Variants of a minibinder against a Rhodobacterales glyoxalase family protein

Our target is a glyoxalase/fosfomycin resistance/dioxygenase domain-containing protein from Rhodobacterales.

The target sequence is: MFVAYLKFLGHAAEAFAAYAEIFGGKLETSRFSDIPPGAGAPEPPSEQRNWLLHARLQSFDGGVLMGSDAPPQFADPTEPDGHRQSGVSVPVSRPDAAAAGALFDRLAEGGTVTMPFGETFFAKGFGMCRDRFGTHWMVSAAD

The starting minibinder is: SFLEELKEIRKIVKEIAKDPENAPEKGYIQYNRIMYLIYLEGLEDAAKILKAYSEDFMEAVVEGEYEEMIKVLSKMIEALIKLAEKESQ

Computed backbone of the complex, before any changes:
Amino acid sequence: MFVAYLKFLGHAAEAFAAYAEIFGGKLETSRFSDIPPGAGAPEPPSEQRNWLLHARLQSFDGGVLMGSDAPPQFADPTEPDGHRQSGVSVPVSRPDAAAAGALFDRLAEGGTVTMPFGETFFAKGFGMCRDRFGTHWMVSAAD
Amino acid sequence: SFLEELKEIRKIVKEIAKDPENAPEKGYIQYNRIMYLIYLEGLEDAAKILKAYSEDFMEAVVEGEYEEMIKVLSKMIEALIKLAEKESQ
Repeated sequence: MFVAYLKFLGHAAEAFAAYAEIFGGKLETSRFSDIPPGAGAPEPPSEQRNWLLHARLQSFDGGVLMGSDAPPQFADPTEPDGHRQSGVSVPVSRPDAAAAGALFDRLAEGGTVTMPFGETFFAKGFGMCRDRFGTHWMVSAAD
Repeated sequence: SFLEELKEIRKIVKEIAKDPENAPEKGYIQYNRIMYLIYLEGLEDAAKILKAYSEDFMEAVVEGEYEEMIKVLSKMIEALIKLAEKESQ
């Protein structure tokens, strides 16, 4: 079983709230600010109060998404622009083209369509987008 | 303090190692916690240590080698504790 781990630069909470609305299921989150500071440790800045230490979304259909926020200066050394999610797309499917198309429209809202949703040689419905949080999706009809 | 937090995290990681099925997710959470503490406190030397271990840590995660992931994480934590002990003197 493979699980996508999504990295964000401050908006993981907003992204996972949206994913919970779109996919349904059980969302569990913890914030960096939920950890009590030790003696002499500085408080997180107020603008980082909602930054997520960890998020786990268990969808009703058994899929799992995970993610967190990270400061830019701790960029992944294999990613020159840091915590951007380039070169990886999260595949999701629905039973038919109508359901997959509806899901695609919700994920693409406010984002960028990179391949318009439509019939292909391998699927009755397929599309690709980058959502408004920077996550890349591949949405397909399972039939 | 950073040192006291690291000692607590070390204890947590030892418990994580006893449950290999959940070790990847729980270990990654502690890695993120350490990273944020270093950032929040502006600890440049600690940041260098974290970055020195990050490639081996991420490689173990990608390859599904959870025992190696925990081993690398534990080594990183010990190196950070040694640094913090020197700076507290």

All structures and binding effects here are computed estimates that experiments would have to confirm.

We begin with p.Ser1Gly in the binder, and predicted binding is essentially unchanged. Ser1 hydrogen-bonds to the target's Ala39, backbone to backbone, and glycine does the same without a side chain. The starting design remains the template, meaning the best design so far, on which each new mutant is built.

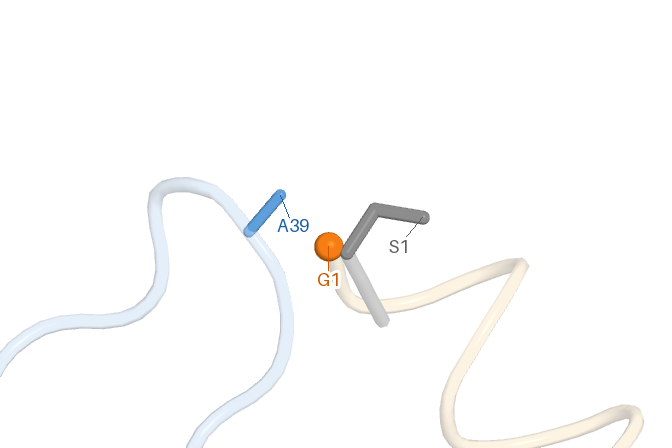
Here is p.Ser1Gly beside target Ala39, with the old side chain gray, the new one orange and target residues blue, as in all the close-ups. Throughout, dashed lines are the polar contacts of just the one model drawn; the discussion ignores those that don't recur across predictions.

With p.Met35Val + p.Ile38Leu, predicted binding is weaker. Both original residues sit in the binder's second helix and touch the target's Phe74, with Met35 also reaching its Pro71. The mutant cannot be placed reliably on the target. Shorter, branched valine may fall short of that loop, but we cannot separate the two mutations, and neither is kept.

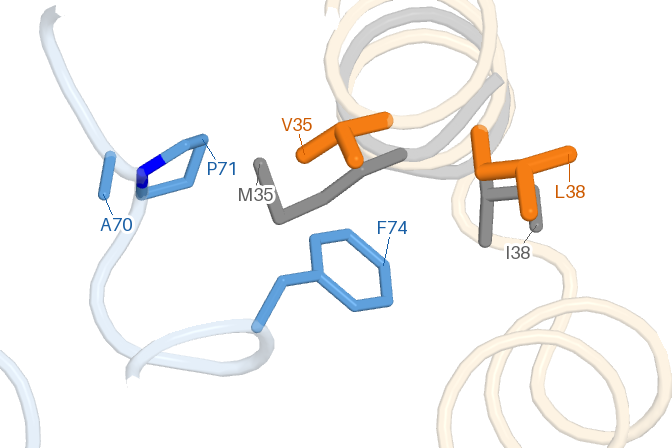
We see p.Met35Val + p.Ile38Leu with target Ala70, Pro71 and Phe74.

The mutation p.Ile29Leu is predicted to weaken binding. Ile29, in the second helix, rests against Leu53 and His54 on a target strand, while the leucine mutant's position is uncertain. These side chains are isomers, so shape presumably matters here beyond hydrophobicity. Isoleucine stays.

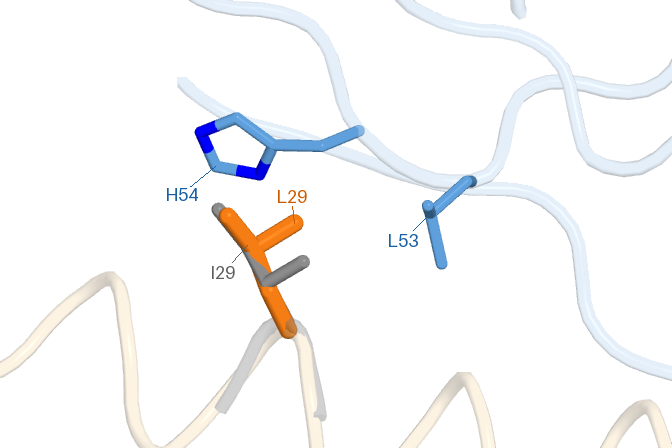
The p.Ile29Leu mutant is laid onto the template's pose, beside target Leu53 and His54.

Next comes p.Leu37Tyr, and the modelled interface improves. Leu37, also in the second helix, has no consistent partner. Tyrosine lies against the target's Ala41 and Pro42 and hydrogen-bonds to the backbone of its Gly40. A longer aromatic side chain with a polar tip plausibly suits a loop offering both a proline ring and exposed backbone. The gain comes even though binder Glu25 loses its hydrogen bond to target His54 and its salt bridge to target Arg56. This mutant becomes the template.

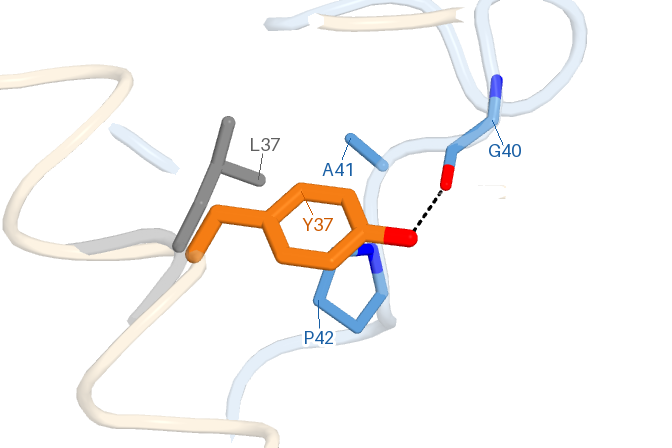
This view shows p.Leu37Tyr with target Gly40, Ala41 and Pro42.

For p.Met35Phe + p.Tyr39Leu, predicted binding is greatly reduced. In the template, Met35 contacts the target's Ala70, Pro71 and Phe74. Binder Tyr39, a turn along the helix, touches the same loop and hydrogen-bonds to target Gln48. No dependable arrangement emerges for the mutant. Leucine cannot supply that hydrogen bond, and phenylalanine may crowd the loop, so either could be responsible. We keep neither.

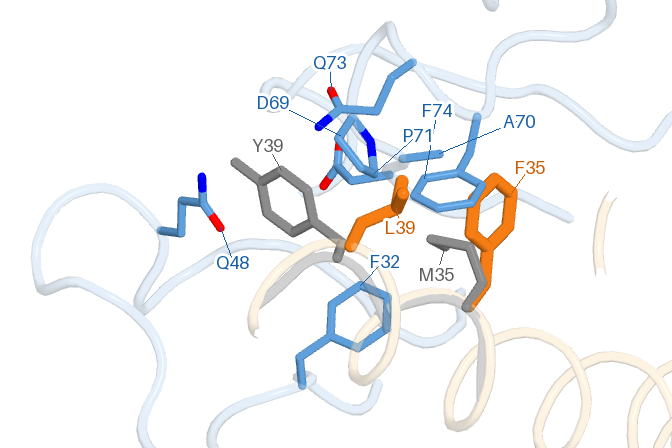
Overlaid on the template's pose, p.Met35Phe + p.Tyr39Leu appears with target Phe32, Gln48, Asp69, Ala70, Pro71, Gln73 and Phe74.

Now take p.Asn32Phe, which is predicted to be very harmful. From the middle of the second helix, Asn32 hydrogen-bonds to the target's Tyr5, Ser68 and Leu53 backbone, and touches the target's Phe32. The mutant's contacts are uncertain, but a phenyl ring cannot make those bonds and is probably too bulky for this polar spot. Asparagine is retained.

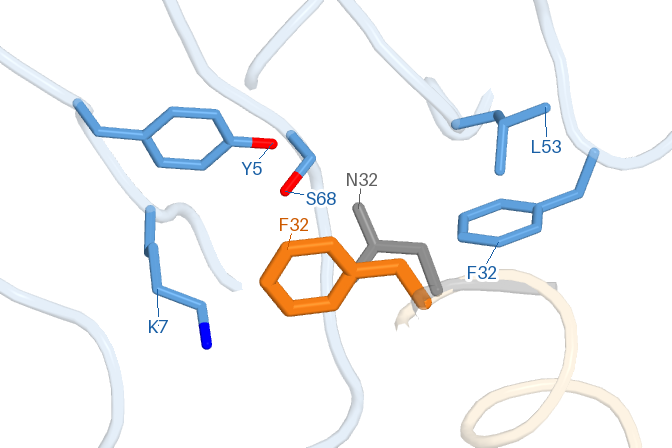
Here p.Asn32Phe is superimposed on the template's pose, among target Tyr5, Lys7, Phe32, Leu53 and Ser68.

The pair p.Glu5Phe + p.Glu55Arg is predicted to strengthen binding. In the first helix, Glu5 only grazes the target's Ile35, Ala39 and Ala41, whereas phenylalanine settles against Ala41. In the third helix, Glu55 has no lasting contact, and arginine just brushes target Pro77. Binder Ser54 and Met58 now meet that proline too, and binder Asn32 gains a hydrogen bond to target Lys7. A nonpolar ring may suit the alanine-bearing loop better than a charge does, though neither mutation can take the credit alone. Both enter the template.

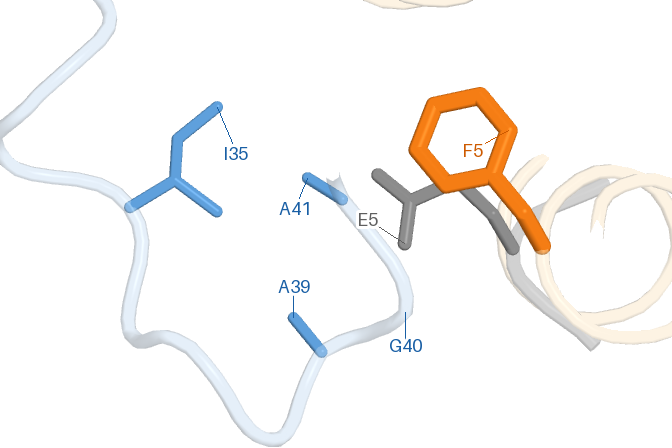
The p.Glu5Phe mutation is drawn with target Ile35, Ala39, Gly40 and Ala41.

With p.Arg33Gln + p.Tyr37Leu, the modelled interface deteriorates sharply. Arg33, in the second helix, lies along the target's Ile35 and Leu53, while binder Tyr37 covers target Ala41 and Pro42. The mutant has no well-defined placement. Undoing the earlier tyrosine mutation likely explains part of the loss, and the share due to glutamine is unknown. The template stands.

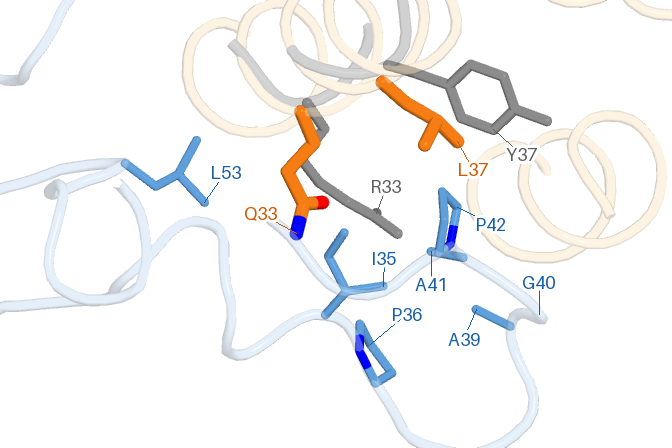
Around p.Arg33Gln + p.Tyr37Leu are target Ile35, Pro36, Ala39, Gly40, Ala41, Pro42 and Leu53.

In the third helix, p.Ser54Thr is predicted to be harmless, with no clear benefit. Serine and threonine both touch target Pro77, so there seems to be room for an extra methyl group. Binder Asn32 loses its hydrogen bond to target Lys7 at little apparent cost. We stay with serine.

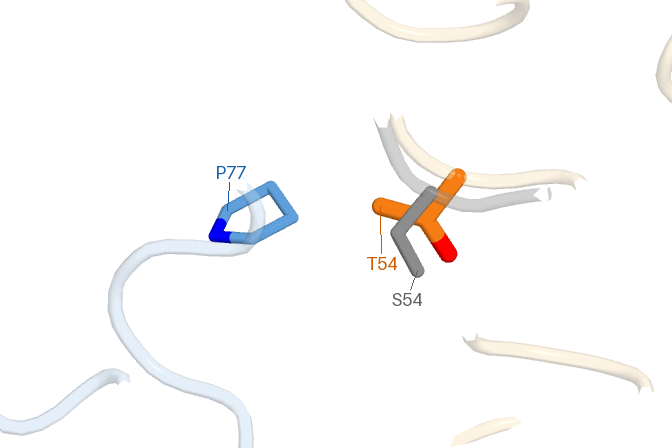
This is p.Ser54Thr next to target Pro77.

Turning to p.Leu40Gly + p.Glu41Ser, we find predicted binding much weaker. Near the end of the second helix, both original residues lean on the target's Pro42, and Leu40 also meets its Pro45. We get no trustworthy picture of the mutant complex. Smaller side chains would cover less of this proline-rich loop, and glycine may also loosen the helix. The pair is dropped.

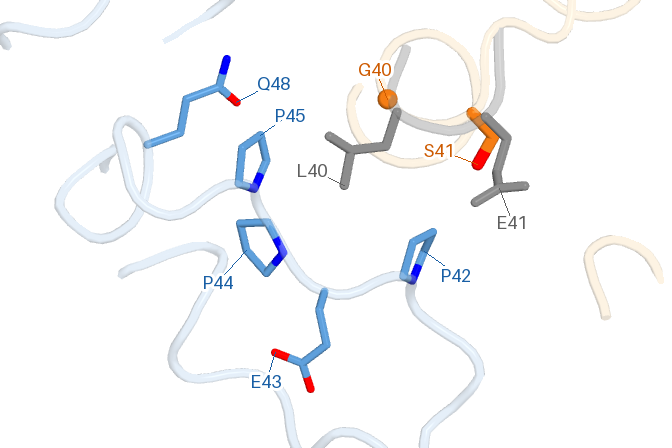
Placed onto the template's pose, p.Leu40Gly + p.Glu41Ser is shown with target Pro42, Glu43, Pro44, Pro45 and Gln48.

The mutant p.Glu25Ile + p.Arg33Ile is predicted to weaken binding severely. Glu25, early in the second helix, contacts the target's His54 and Met66, and binder Arg33 contacts target Ile35 and Leu53. Where the isoleucines would sit is unresolved. Replacing long, charged side chains with branched hydrocarbons may sacrifice both reach and electrostatic fit, and neither mutation goes forward.

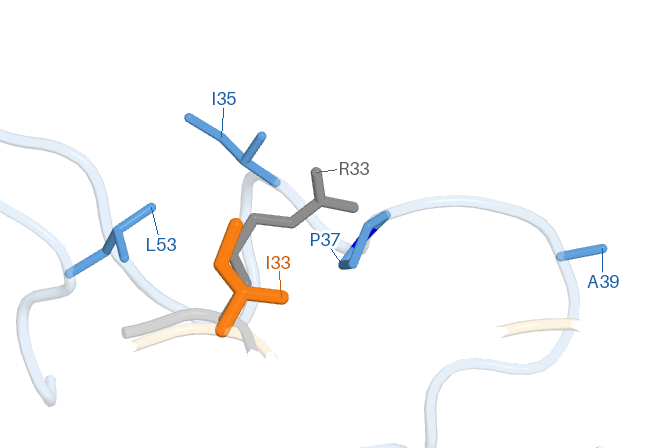
We see p.Arg33Ile with target Ile35, Pro37, Ala39 and Leu53.

After p.Glu8Asp, predicted binding is about the same. This first-helix position only skims target Ala39 with either acid, which is probably why shortening it matters so little. The template keeps glutamate.

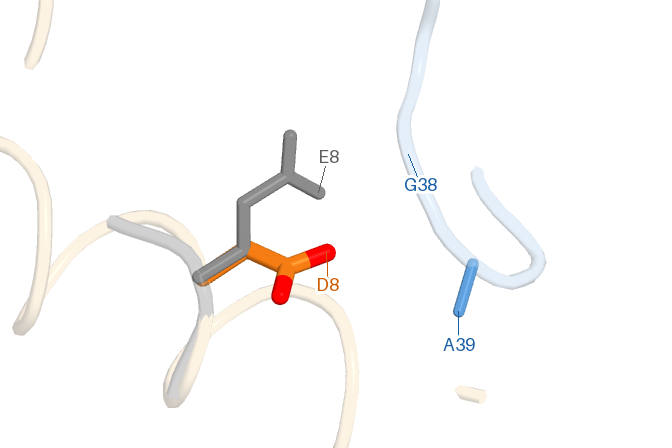
Here p.Glu8Asp appears beside target Gly38 and Ala39.

Consider p.Glu25Gln: predicted binding is far weaker. Glutamate lies against the target's His54 and Met66, and although glutamine is nearly the same size, the mutant finds no convincing fit. That points to the negative charge, perhaps because target Arg56 is nearby, even though the current template shows no salt bridge to it. Glutamate remains.

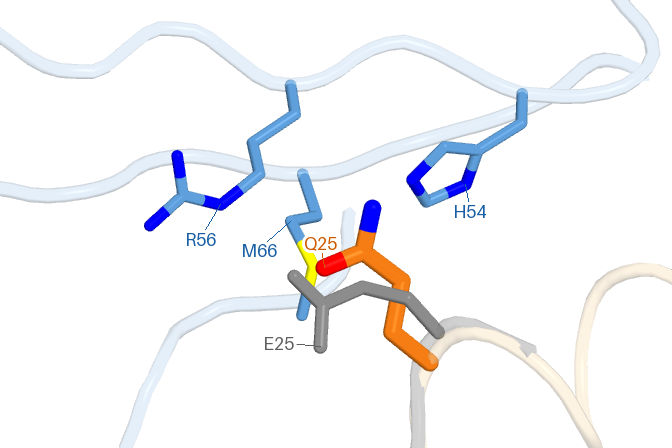
Target His54, Arg56 and Met66 are drawn around p.Glu25Gln.

The combination p.Tyr36Val + p.Ala47Glu is predicted to be highly harmful. Tyr36, in the second helix, nestles among the target's Phe32, Pro44 and Trp51 and hydrogen-bonds to its Gln48. Ala47, in the binder's third helix, touches target Phe74. With no reliable model of the mutant complex, we can only infer that valine leaves a gap, that glutamate puts a charge against a nonpolar ring, or both. Both are set aside.

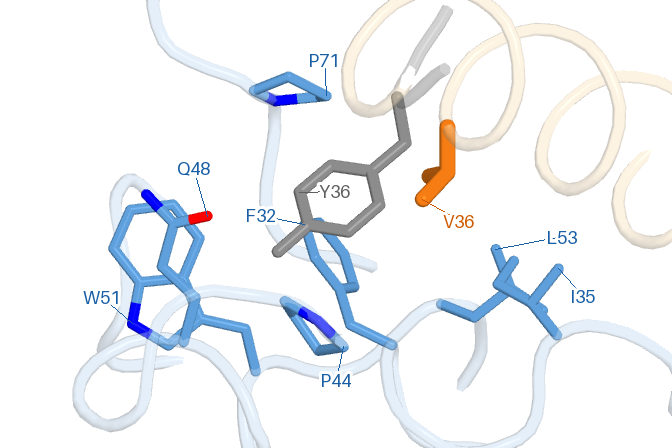
This view shows p.Tyr36Val with target Phe32, Ile35, Pro44, Gln48, Trp51, Leu53 and Pro71.

With p.Glu25Leu, predicted binding is strongly reduced. Leucine preserves the contacts with target His54 and Met66 and even reaches target Tyr5. Binder Asn32, however, loses its hydrogen bonds to the target's Lys7 and Leu53 backbone, along with its contact with target Phe32. Added hydrophobic contact apparently cannot replace the carboxylate, in line with the glutamine result. The template is unchanged.

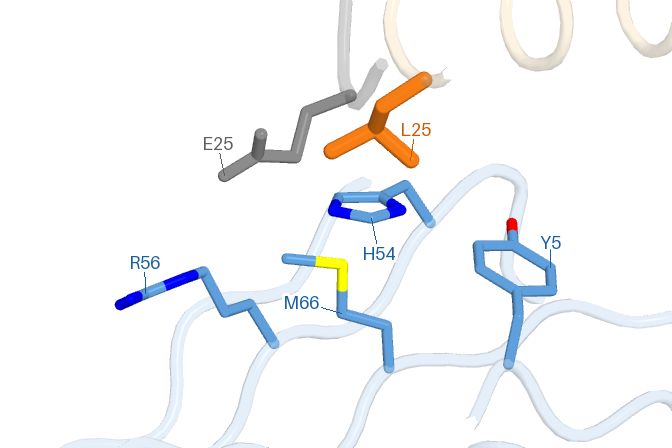
The p.Glu25Leu mutation is shown among target Tyr5, His54, Arg56 and Met66.

For p.Met35Glu, predicted binding is roughly unchanged. Glutamate still touches the target's Pro71 and Phe74, though no longer its Ala70. Binder Tyr39 loses contact with target Phe74, and binder Ser54 and Met58 with target Pro77. The contacts don't explain why these losses cost so little, but perhaps a flexible side chain of similar reach is enough here. Methionine stays.

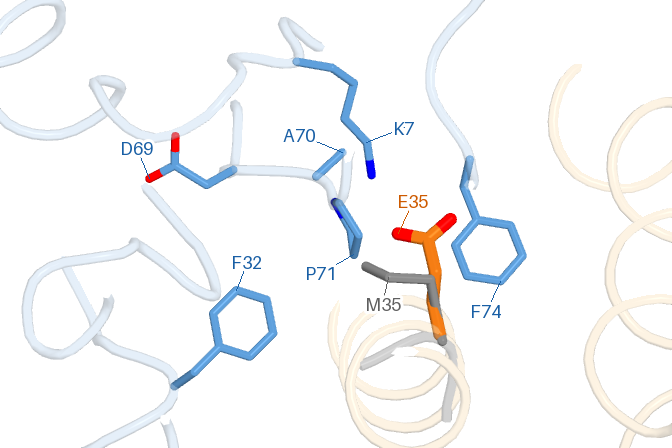
Here is p.Met35Glu with target Lys7, Phe32, Asp69, Ala70, Pro71 and Phe74.

Under p.Glu25Asn + p.Tyr28Met, the modelled interface deteriorates badly. In the template, Glu25 meets target His54 and Met66, and Tyr28, a turn along the binder's helix, meets target Tyr5. The mutant's placement is unclear. Given the other mutations of Glu25, losing its charge could be enough, so we learn little about the methionine. Neither is adopted.

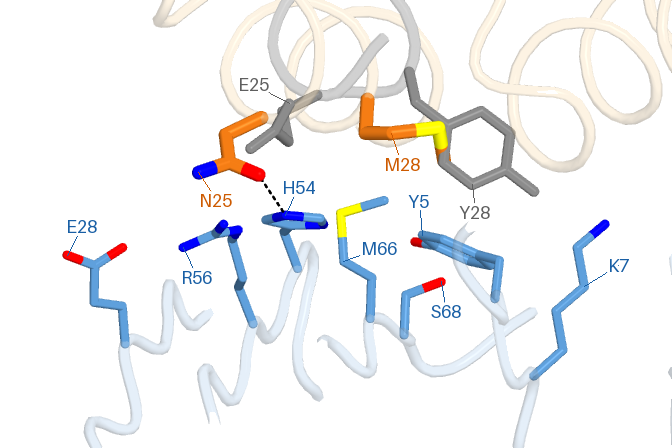
Laid onto the template's pose, p.Glu25Asn + p.Tyr28Met appears with target Tyr5, Lys7, Glu28, His54, Arg56, Met66 and Ser68.

The mutation p.Tyr28Ala is predicted to be helpful. Alanine still touches the target's Tyr5, and binder Glu25 regains its hydrogen bond to target His54. A small, helix-favoring residue may let this part of the second helix sit more comfortably against the target's strands. Alanine joins the template.

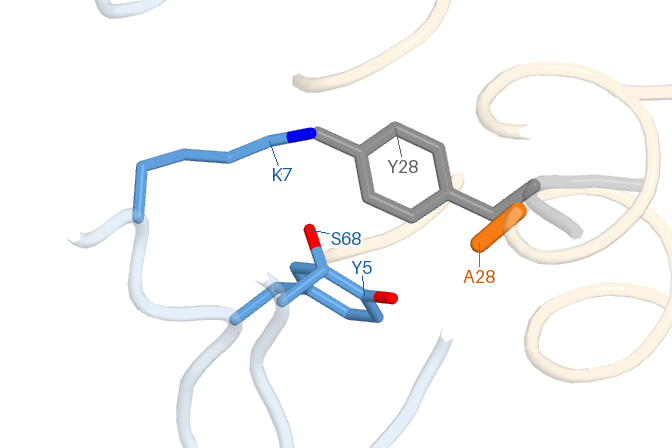
We see p.Tyr28Ala beside target Tyr5, Lys7 and Ser68.

The best design overall therefore carries p.Glu5Phe + p.Tyr28Ala + p.Leu37Tyr + p.Glu55Arg. Its predicted binding is far stronger than that of the starting design, and its interface is modelled with confidence.

Its sequence is: SFLEFLKEIRKIVKEIAKDPENAPEKGAIQYNRIMYYIYLEGLEDAAKILKAYSRDFMEAVVEGEYEEMIKVLSKMIEALIKLAEKESQ

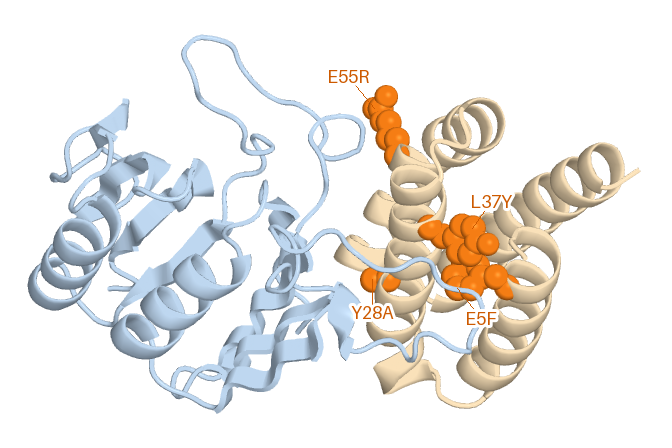
The whole final complex shows the target in pale blue and the binder in pale orange, with side chains that differ from the start as orange spheres.

So what does this target want from a binder? The predictions favor an interface carried by the second helix. Facing the target's strands, they favor glutamate at binder position 25, which in the final model hydrogen-bonds to target His54 and forms a salt bridge with target Arg56. Beside it on the binder, they prefer a small alanine at 28, isoleucine over leucine at 29, and a compact, hydrogen-bonding asparagine at 32.

Facing the target's loops, the predictions favor tyrosine over leucine at binder position 37. They also support keeping the binder's long Arg33, aromatic Tyr36 and Tyr39, and Leu40 and Glu41 against the prolines, though these were changed only in paired mutations. The same caution applies to the favored combination of Phe5 and Arg55. The binder's third helix adds Ala47, Leu50 and Lys51 around target Phe74. Binder positions 1, 8 and 54 tolerate modest changes, and 35 accepts either methionine or glutamate. Above all, the predictions argue against removing the charge at 25, putting a bulky ring at 32, or trimming the side chains that cover the target's proline-rich loop.